The surface we are looking at is a stretch of beta strands, bordered by a short helix and several glycine-rich loops, with nonpolar side chains lying among acidic ones. It belongs to a DUF1579 domain-containing protein from Devosia, and a helical minibinder of 75 residues covers it. Every structure and every verdict on binding here is computed, and none has been measured.

Here is the target: MPNHVTVFAILAAALVFTDAAEGKSASRLDLSEWVGEWSASDEQMLTVSLPEKKTLLFEGYATYGANDPDRVASGGVNMGEFSVRVPSSWITDDNEIAFAVGSEGEAIPVDEAEEYDCVIEMRLDWNINWIDVVDNRMCGGLNVSFTGQYEWVVE

And here is the starting binder: MIFFSFKELFKLKAKLLTEVLKEKVKNAKNLEEVEELVNFSIKNNFGSKFMIKEKEKEFDELKEEMKEVFKEAKS

Folding the sequences together gives this model.
Amino acid sequence: MPNHVTVFAILAAALVFTDAAEGKSASRLDLSEWVGEWSASDEQMLTVSLPEKKTLLFEGYATYGANDPDRVASGGVNMGEFSVRVPSSWITDDNEIAFAVGSEGEAIPVDEAEEYDCVIEMRLDWNINWIDVVDNRMCGGLNVSFTGQYEWVVE
Amino acid sequence: MIFFSFKELFKLKAKLLTEVLKEKVKNAKNLEEVEELVNFSIKNNFGSKFMIKEKEKEFDELKEEMKEVFKEAKS
Repeated sequence: MPNHVTVFAILAAALVFTDAAEGKSASRLDLSEWVGEWSASDEQMLTVSLPEKKTLLFEGYATYGANDPDRVASGGVNMGEFSVRVPSSWITDDNEIAFAVGSEGEAIPVDEAEEYDCVIEMRLDWNINWIDVVDNRMCGGLNVSFTGQYEWVVE
Repeated sequence: MIFFSFKELFKLKAKLLTEVLKEKVKNAKNLEEVEELVNFSIKNNFGSKFMIKEKEKEFDELKEEMKEVFKEAKS
């Protein structure tokens, strides 16, 4: 057992010995590449976790105007947040995922979303460890947007 | 990194919104209109149905506070 784990861990090196790692199922085996804290700006944070084997939890926090002292003082900072559980089966072979956010944190298929629902689209580019995010600007108050290129936050 | 926590920013936003609402609810016709004014303001300022549900307790407290403002203004 330790030898198998070691070989898997060396692997990014890891490629190495799973014949099943070829092809389309390899991206699903790499759900851990989504996991972590990600930031597109001082006002855009995304936390991804894997609370169950096949369910990703996306937690987004965004503000508009929080670095402007006058806006903070006047109540002009706008905010948005979401927490949504998304089945990993919704991730495409191109590492893309899209959903609308329900009031209880459920993922809603985009084609079932209501007109003013918060809609999020994401793509993981594991070559550069970025998640590209596009939202429809219905995910918070005025001018709040989750759209951006989210880099992994290293601690 | 944001210098104020999201929680602190929410509290400040809610506090300042409360002051604006106090003037509006004093001119309301009845408690039903007070609730309508508060609900409309919450929907327009905080946006998504997820956030409105998550902060439901805070928004319920705002509604009760505005009802008391209304009652005091009519006494």

Each round makes a swap in the parent sequence, meaning the best binder so far.

We begin with Lys49Ala, in the binder's third helix, and predicted binding is reduced. The lysine lies against the target's Gly102 and Ser103 and forms a salt bridge with its Asp117. Alanine has neither the reach nor the charge for that, a likely cause, although the variant cannot be placed reliably on the target.

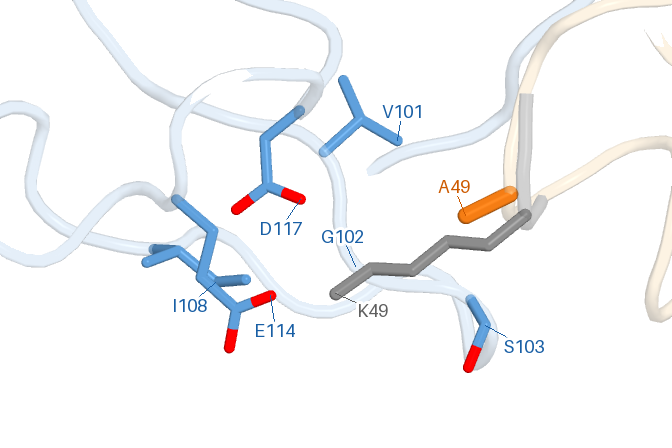
Lys49Ala near target Gly102, Ser103 and Asp117, with the old side chain gray, the new one orange and target residues blue. Each close-up shows one of several predicted models, with close polar atoms joined by dashes; only those that persist from model to model count as bonds in the text.

With Leu9Val, in the first helix, predicted affinity decreases sharply. The leucine rests on Val77 and Met79 of the target. The variant's position is uncertain, but valine is shorter and less suited to a helix, so it may fall short of this nonpolar patch.

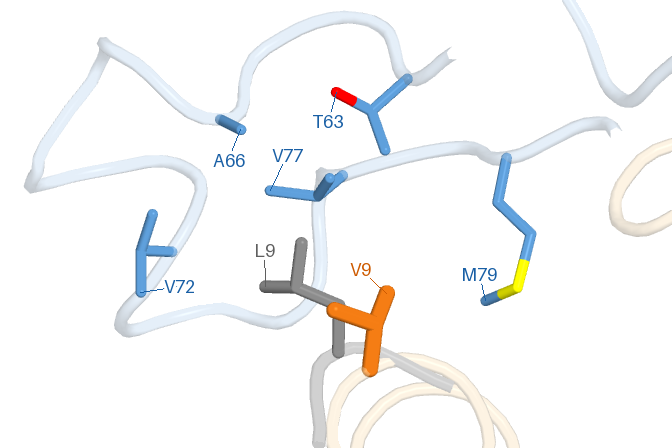
Leu9Val beside target Val72, Val77 and Met79.

Lys49Thr comes out behind in the prediction. Threonine offers a hydroxyl, but no positive charge to pair with the target's Asp117, and no dependable complex emerges. Polarity alone seems a poor substitute for lysine.

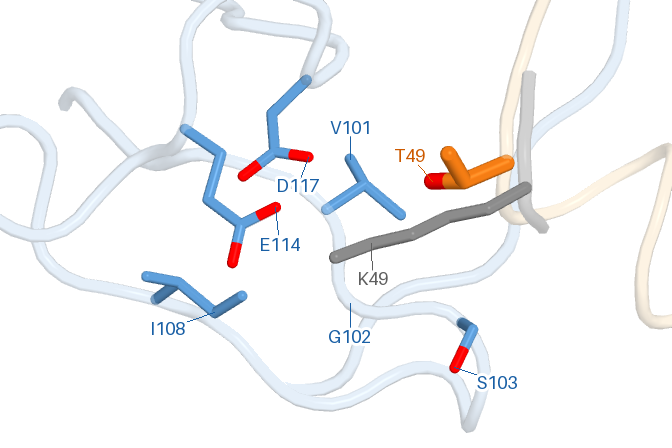
Lys49Thr with target Gly102, Ser103 and Asp117.

Next door, Phe50Ile greatly reduces predicted binding. The parent's ring spreads across the target's Glu81, Phe82, Ser83, Val101 and Gly105. We have no trustworthy contacts for isoleucine, but a branched side chain probably cannot cover these strands as a flat ring does.

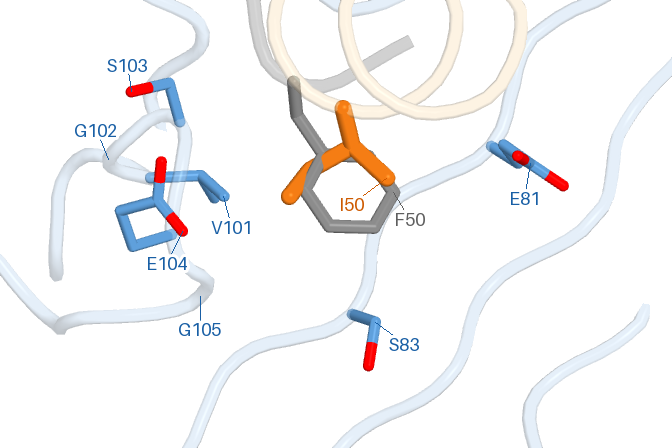
Phe50Ile among target Glu81, Ser83, Val101 and Gly105.

Phe50Glu also falls far behind in the prediction, with no settled binding mode. It removes the same ring and, in the parent's arrangement, would bring a negative charge near the target's Glu81. Lost packing and repulsion could both contribute.

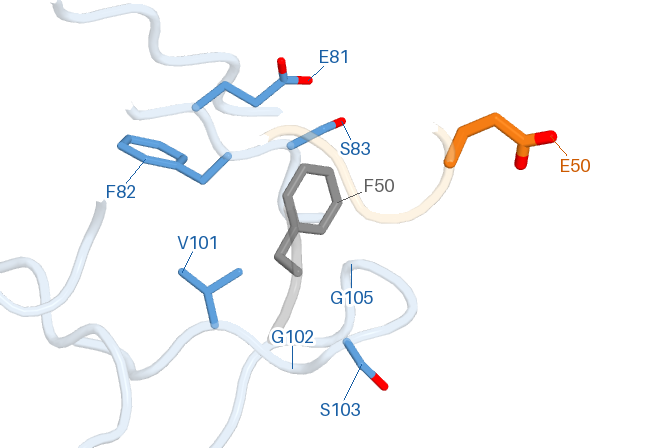
Phe50Glu laid onto the earlier design's pose, near target Glu81, Phe82 and Ser83.

One helical turn along, Glu54Asp leaves predicted binding essentially unchanged. The glutamate sits near a like charge, the target's Glu81, and so does the aspartate. Shortening the side chain apparently does little to that relationship, and we keep Glu54.

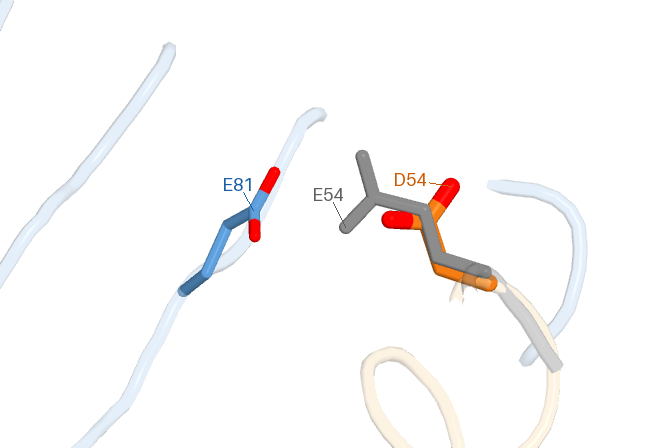
Glu54Asp next to target Glu81.

When we try Met51His, also in the third helix, predicted affinity decreases. The methionine only grazes the target's Met79, Gly80 and Glu81, and the variant's placement is unclear, so contacts explain little. Perhaps a flexible nonpolar chain fits here more easily than a polar ring.

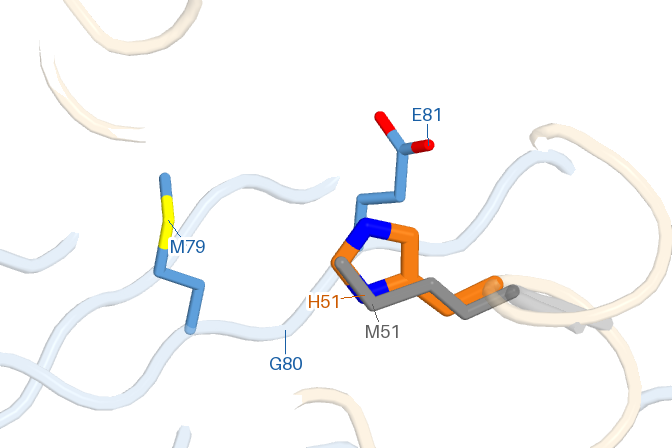
Met51His alongside target Met79, Gly80 and Glu81.

Back in the first helix, Leu12Phe reduces predicted binding. The leucine just brushes Val72 of the target, and the phenylalanine version yields no convincing complex. Its extra bulk may be awkward, but so faint a contact cannot settle that.

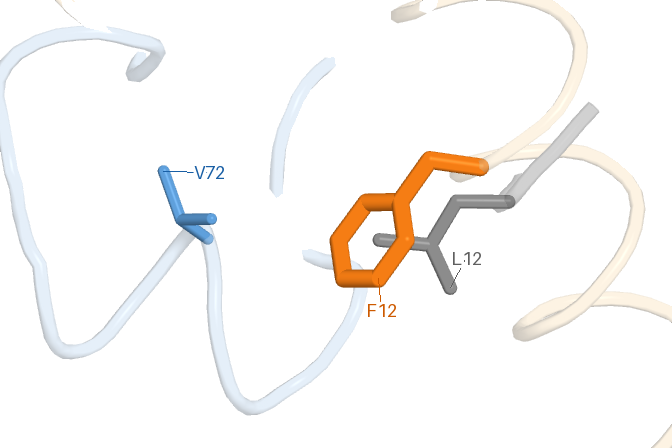
Leu12Phe near target Val72.

After Phe6Thr, predicted binding is about the same. In the first helix, this phenylalanine covers the target's Tyr61, Thr63, Met79, Gly80 and Glu81, of which threonine keeps only Tyr61. The binder's Phe10 and Lys13 also lose their packing against target Met79, and its Ile2 leaves target Asp42. Meanwhile, binder Phe3 settles onto the target's Asp42 and Glu43, which may compensate. The parent sequence retains Phe6.

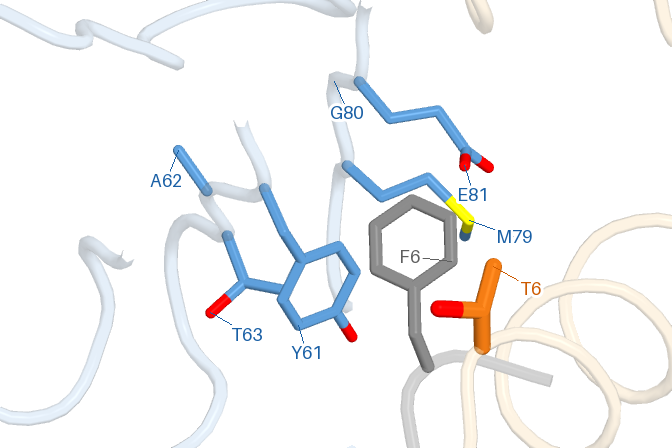
Phe6Thr with target Tyr61, Thr63, Met79 and Glu81.

Lys53Ile, in the third helix, trails the parent sequence in the prediction. The lysine runs along the target's Ser103 and Glu104, making a salt bridge to the latter. We cannot say where the variant sits, but isoleucine has no charge to offer this acidic loop, which plausibly accounts for the loss.

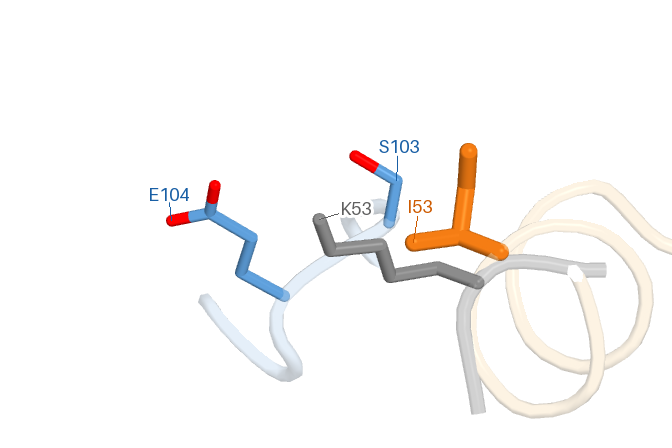
Lys53Ile beside target Ser103 and Glu104.

With Lys49Ser, predicted affinity decreases, and the complex is poorly defined. Serine, like alanine and threonine, is short and neutral. Their shared result suggests that this position depends on a long, positive side chain reaching the target's Asp117.

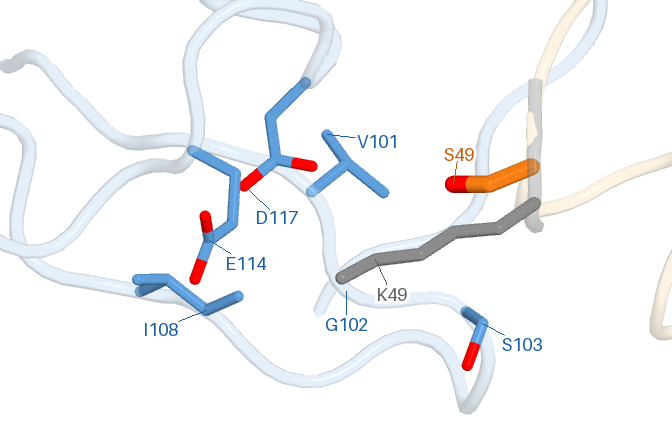
Lys49Ser near target Gly102, Ser103 and Asp117.

Asn45Gln, in the second helix, comes out ahead in the prediction. The asparagine lightly touches the target's Gly141, while glutamine, carrying the same amide one carbon farther out, also skims its Asn78. Elsewhere, binder Leu16 loses contact with target Gly75. Extra reach may help, though these small changes hardly explain the gain. Gln45 now joins the parent sequence.

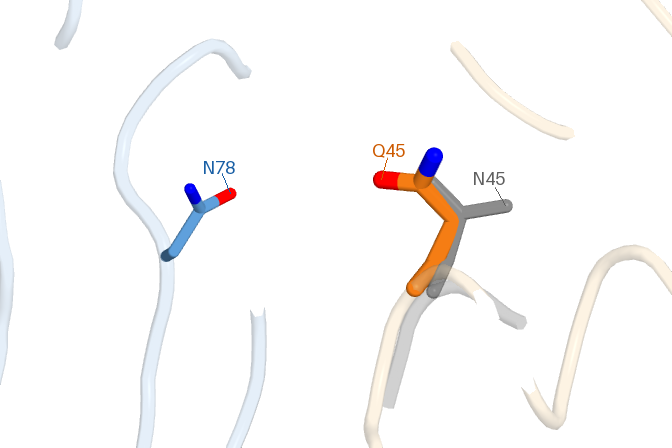
Asn45Gln next to target Asn78.

On that background, Phe50Ser lowers predicted affinity steeply and leaves the binder without a reliable placement. Serine is much too small to span the target surface from Glu81 and Phe82 across to Val101. Since nonpolar, acidic and small polar replacements all fare badly, the missing ring is the likeliest common cause.

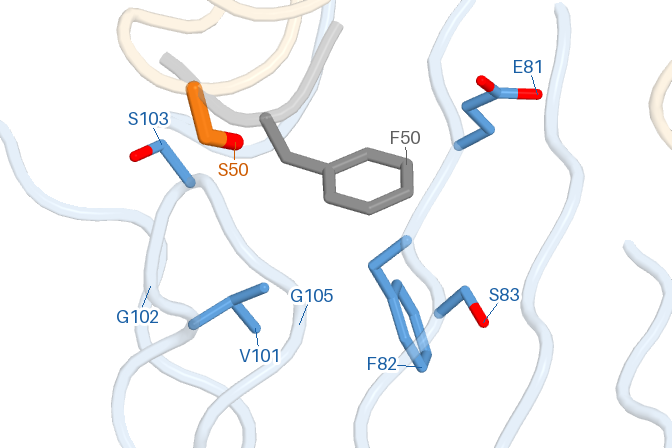
Phe50Ser among target Glu81, Phe82, Ser83 and Val101.

Phe4Leu, in the binder's opening loop, makes no real difference to predicted binding. The phenylalanine touches target Val72 in the starting design but has no consistent partner in the current parent. Leucine does lie against Val72, apparently to little effect, and the swap is not carried forward.

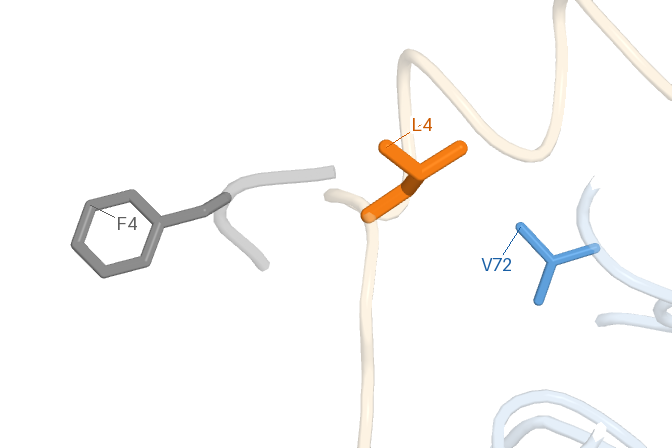
Phe4Leu near target Val72, with the old binder laid onto the new pose.

Now take Lys13Gln, in the first helix: predicted binding is greatly improved. The lysine hydrogen-bonds to the target's Asn78 and the backbone of its Gly75, and leans on its Met79. Glutamine instead bonds to the backbone of target Val72, Gly76 and Val77, while nestling against Gly75, Val77 and Met79. An amide can both donate and accept hydrogen bonds, which probably suits the exposed backbone where the target's helix turns into a loop.

The neighbours adjust too. Binder Leu16 gains packing against target Ala73, Ser74 and Gly75, while binder Leu9 gives up target Val77 and binder Lys49 gives up target Gly102. We carry Gln13 forward along with Gln45.

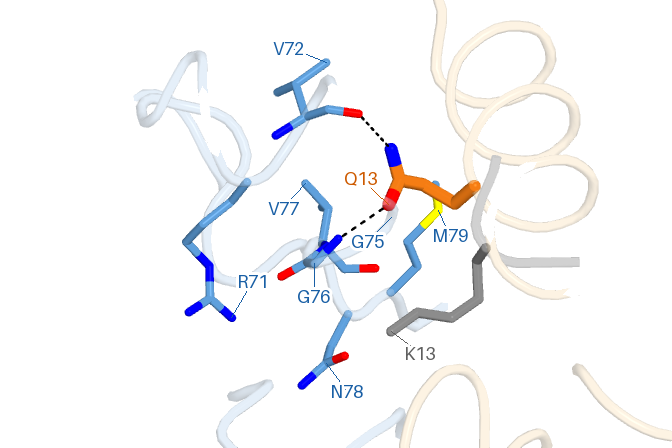
Lys13Gln with target Val72, Gly75, Gly76, Val77, Asn78 and Met79.

Ile52Ser, in the third helix, brings a large decrease in predicted affinity. The isoleucine has no lasting contact with the target, and serine merely grazes the target's Ser103. The bigger change is at binder Phe6, which leaves target Met79, Gly80 and Glu81 and picks up Glu43, Met45 and Ala62. One reading is that isoleucine supports the binder's own fold and so positions other residues. The parent sequence keeps it.

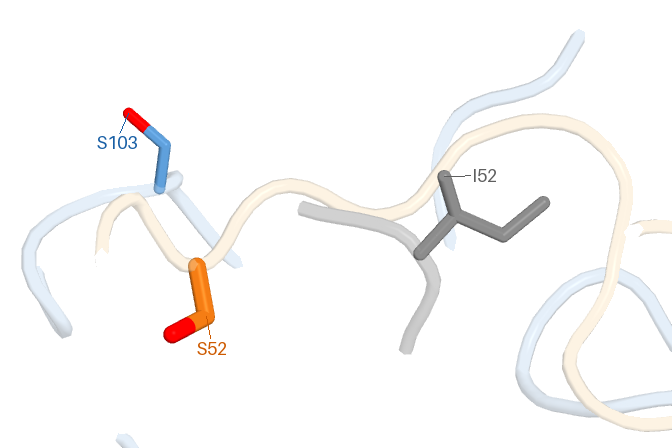
Ile52Ser near target Ser103, with the old binder laid onto the new pose.

The best design is therefore Lys13Gln + Asn45Gln, far ahead of the start in the prediction and with a confidently modelled interface. Its sequence is: MIFFSFKELFKLQAKLLTEVLKEKVKNAKNLEEVEELVNFSIKNQFGSKFMIKEKEKEFDELKEEMKEVFKEAKS

In this complex, binder Gln45 is more engaged than when it first appears. It hydrogen-bonds to the backbone of target Gly75 and Val77, rests against Val77 and Asn78, and pairs its own backbone with that of target Met79. Beside it, binder Asn44 makes a backbone hydrogen bond with target Leu142.

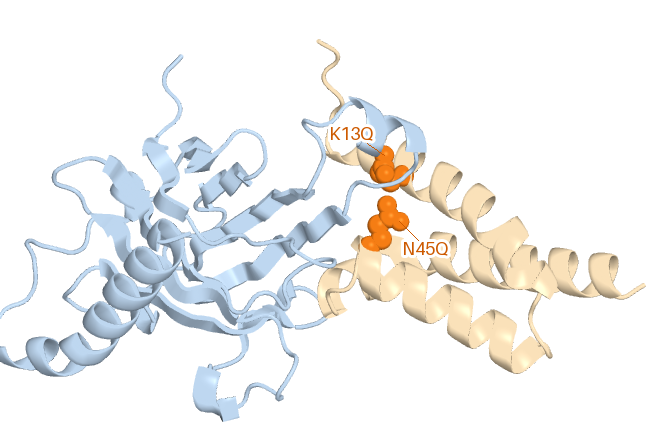
The whole final complex, with the target pale blue, the binder pale orange and the side chains from Lys13Gln + Asn45Gln as orange spheres.

So what does this target want from a binder? Around the backbone running from its Val72 to its Val77, the predictions favor glutamine at binder positions 13 and 45, with the larger gain at 13. Around its Met79, they favor nonpolar cover, supplied by the binder's Leu9 and Met51 together with Phe6 and the untested Phe10 and Phe46. They favor phenylalanine at position 50 to lie across the target's strands, flanked by lysines at 49 and 53 to meet the target's Asp117 and Glu104.

They argue against removing that ring or either charge, shortening Leu9, or putting phenylalanine at 12 or histidine at 51. They also favor keeping Ile52, despite its lack of a steady target partner. Binder positions 4, 6 and 54 each tolerate the swap tried there, so that is where the predictions suggest some room to vary.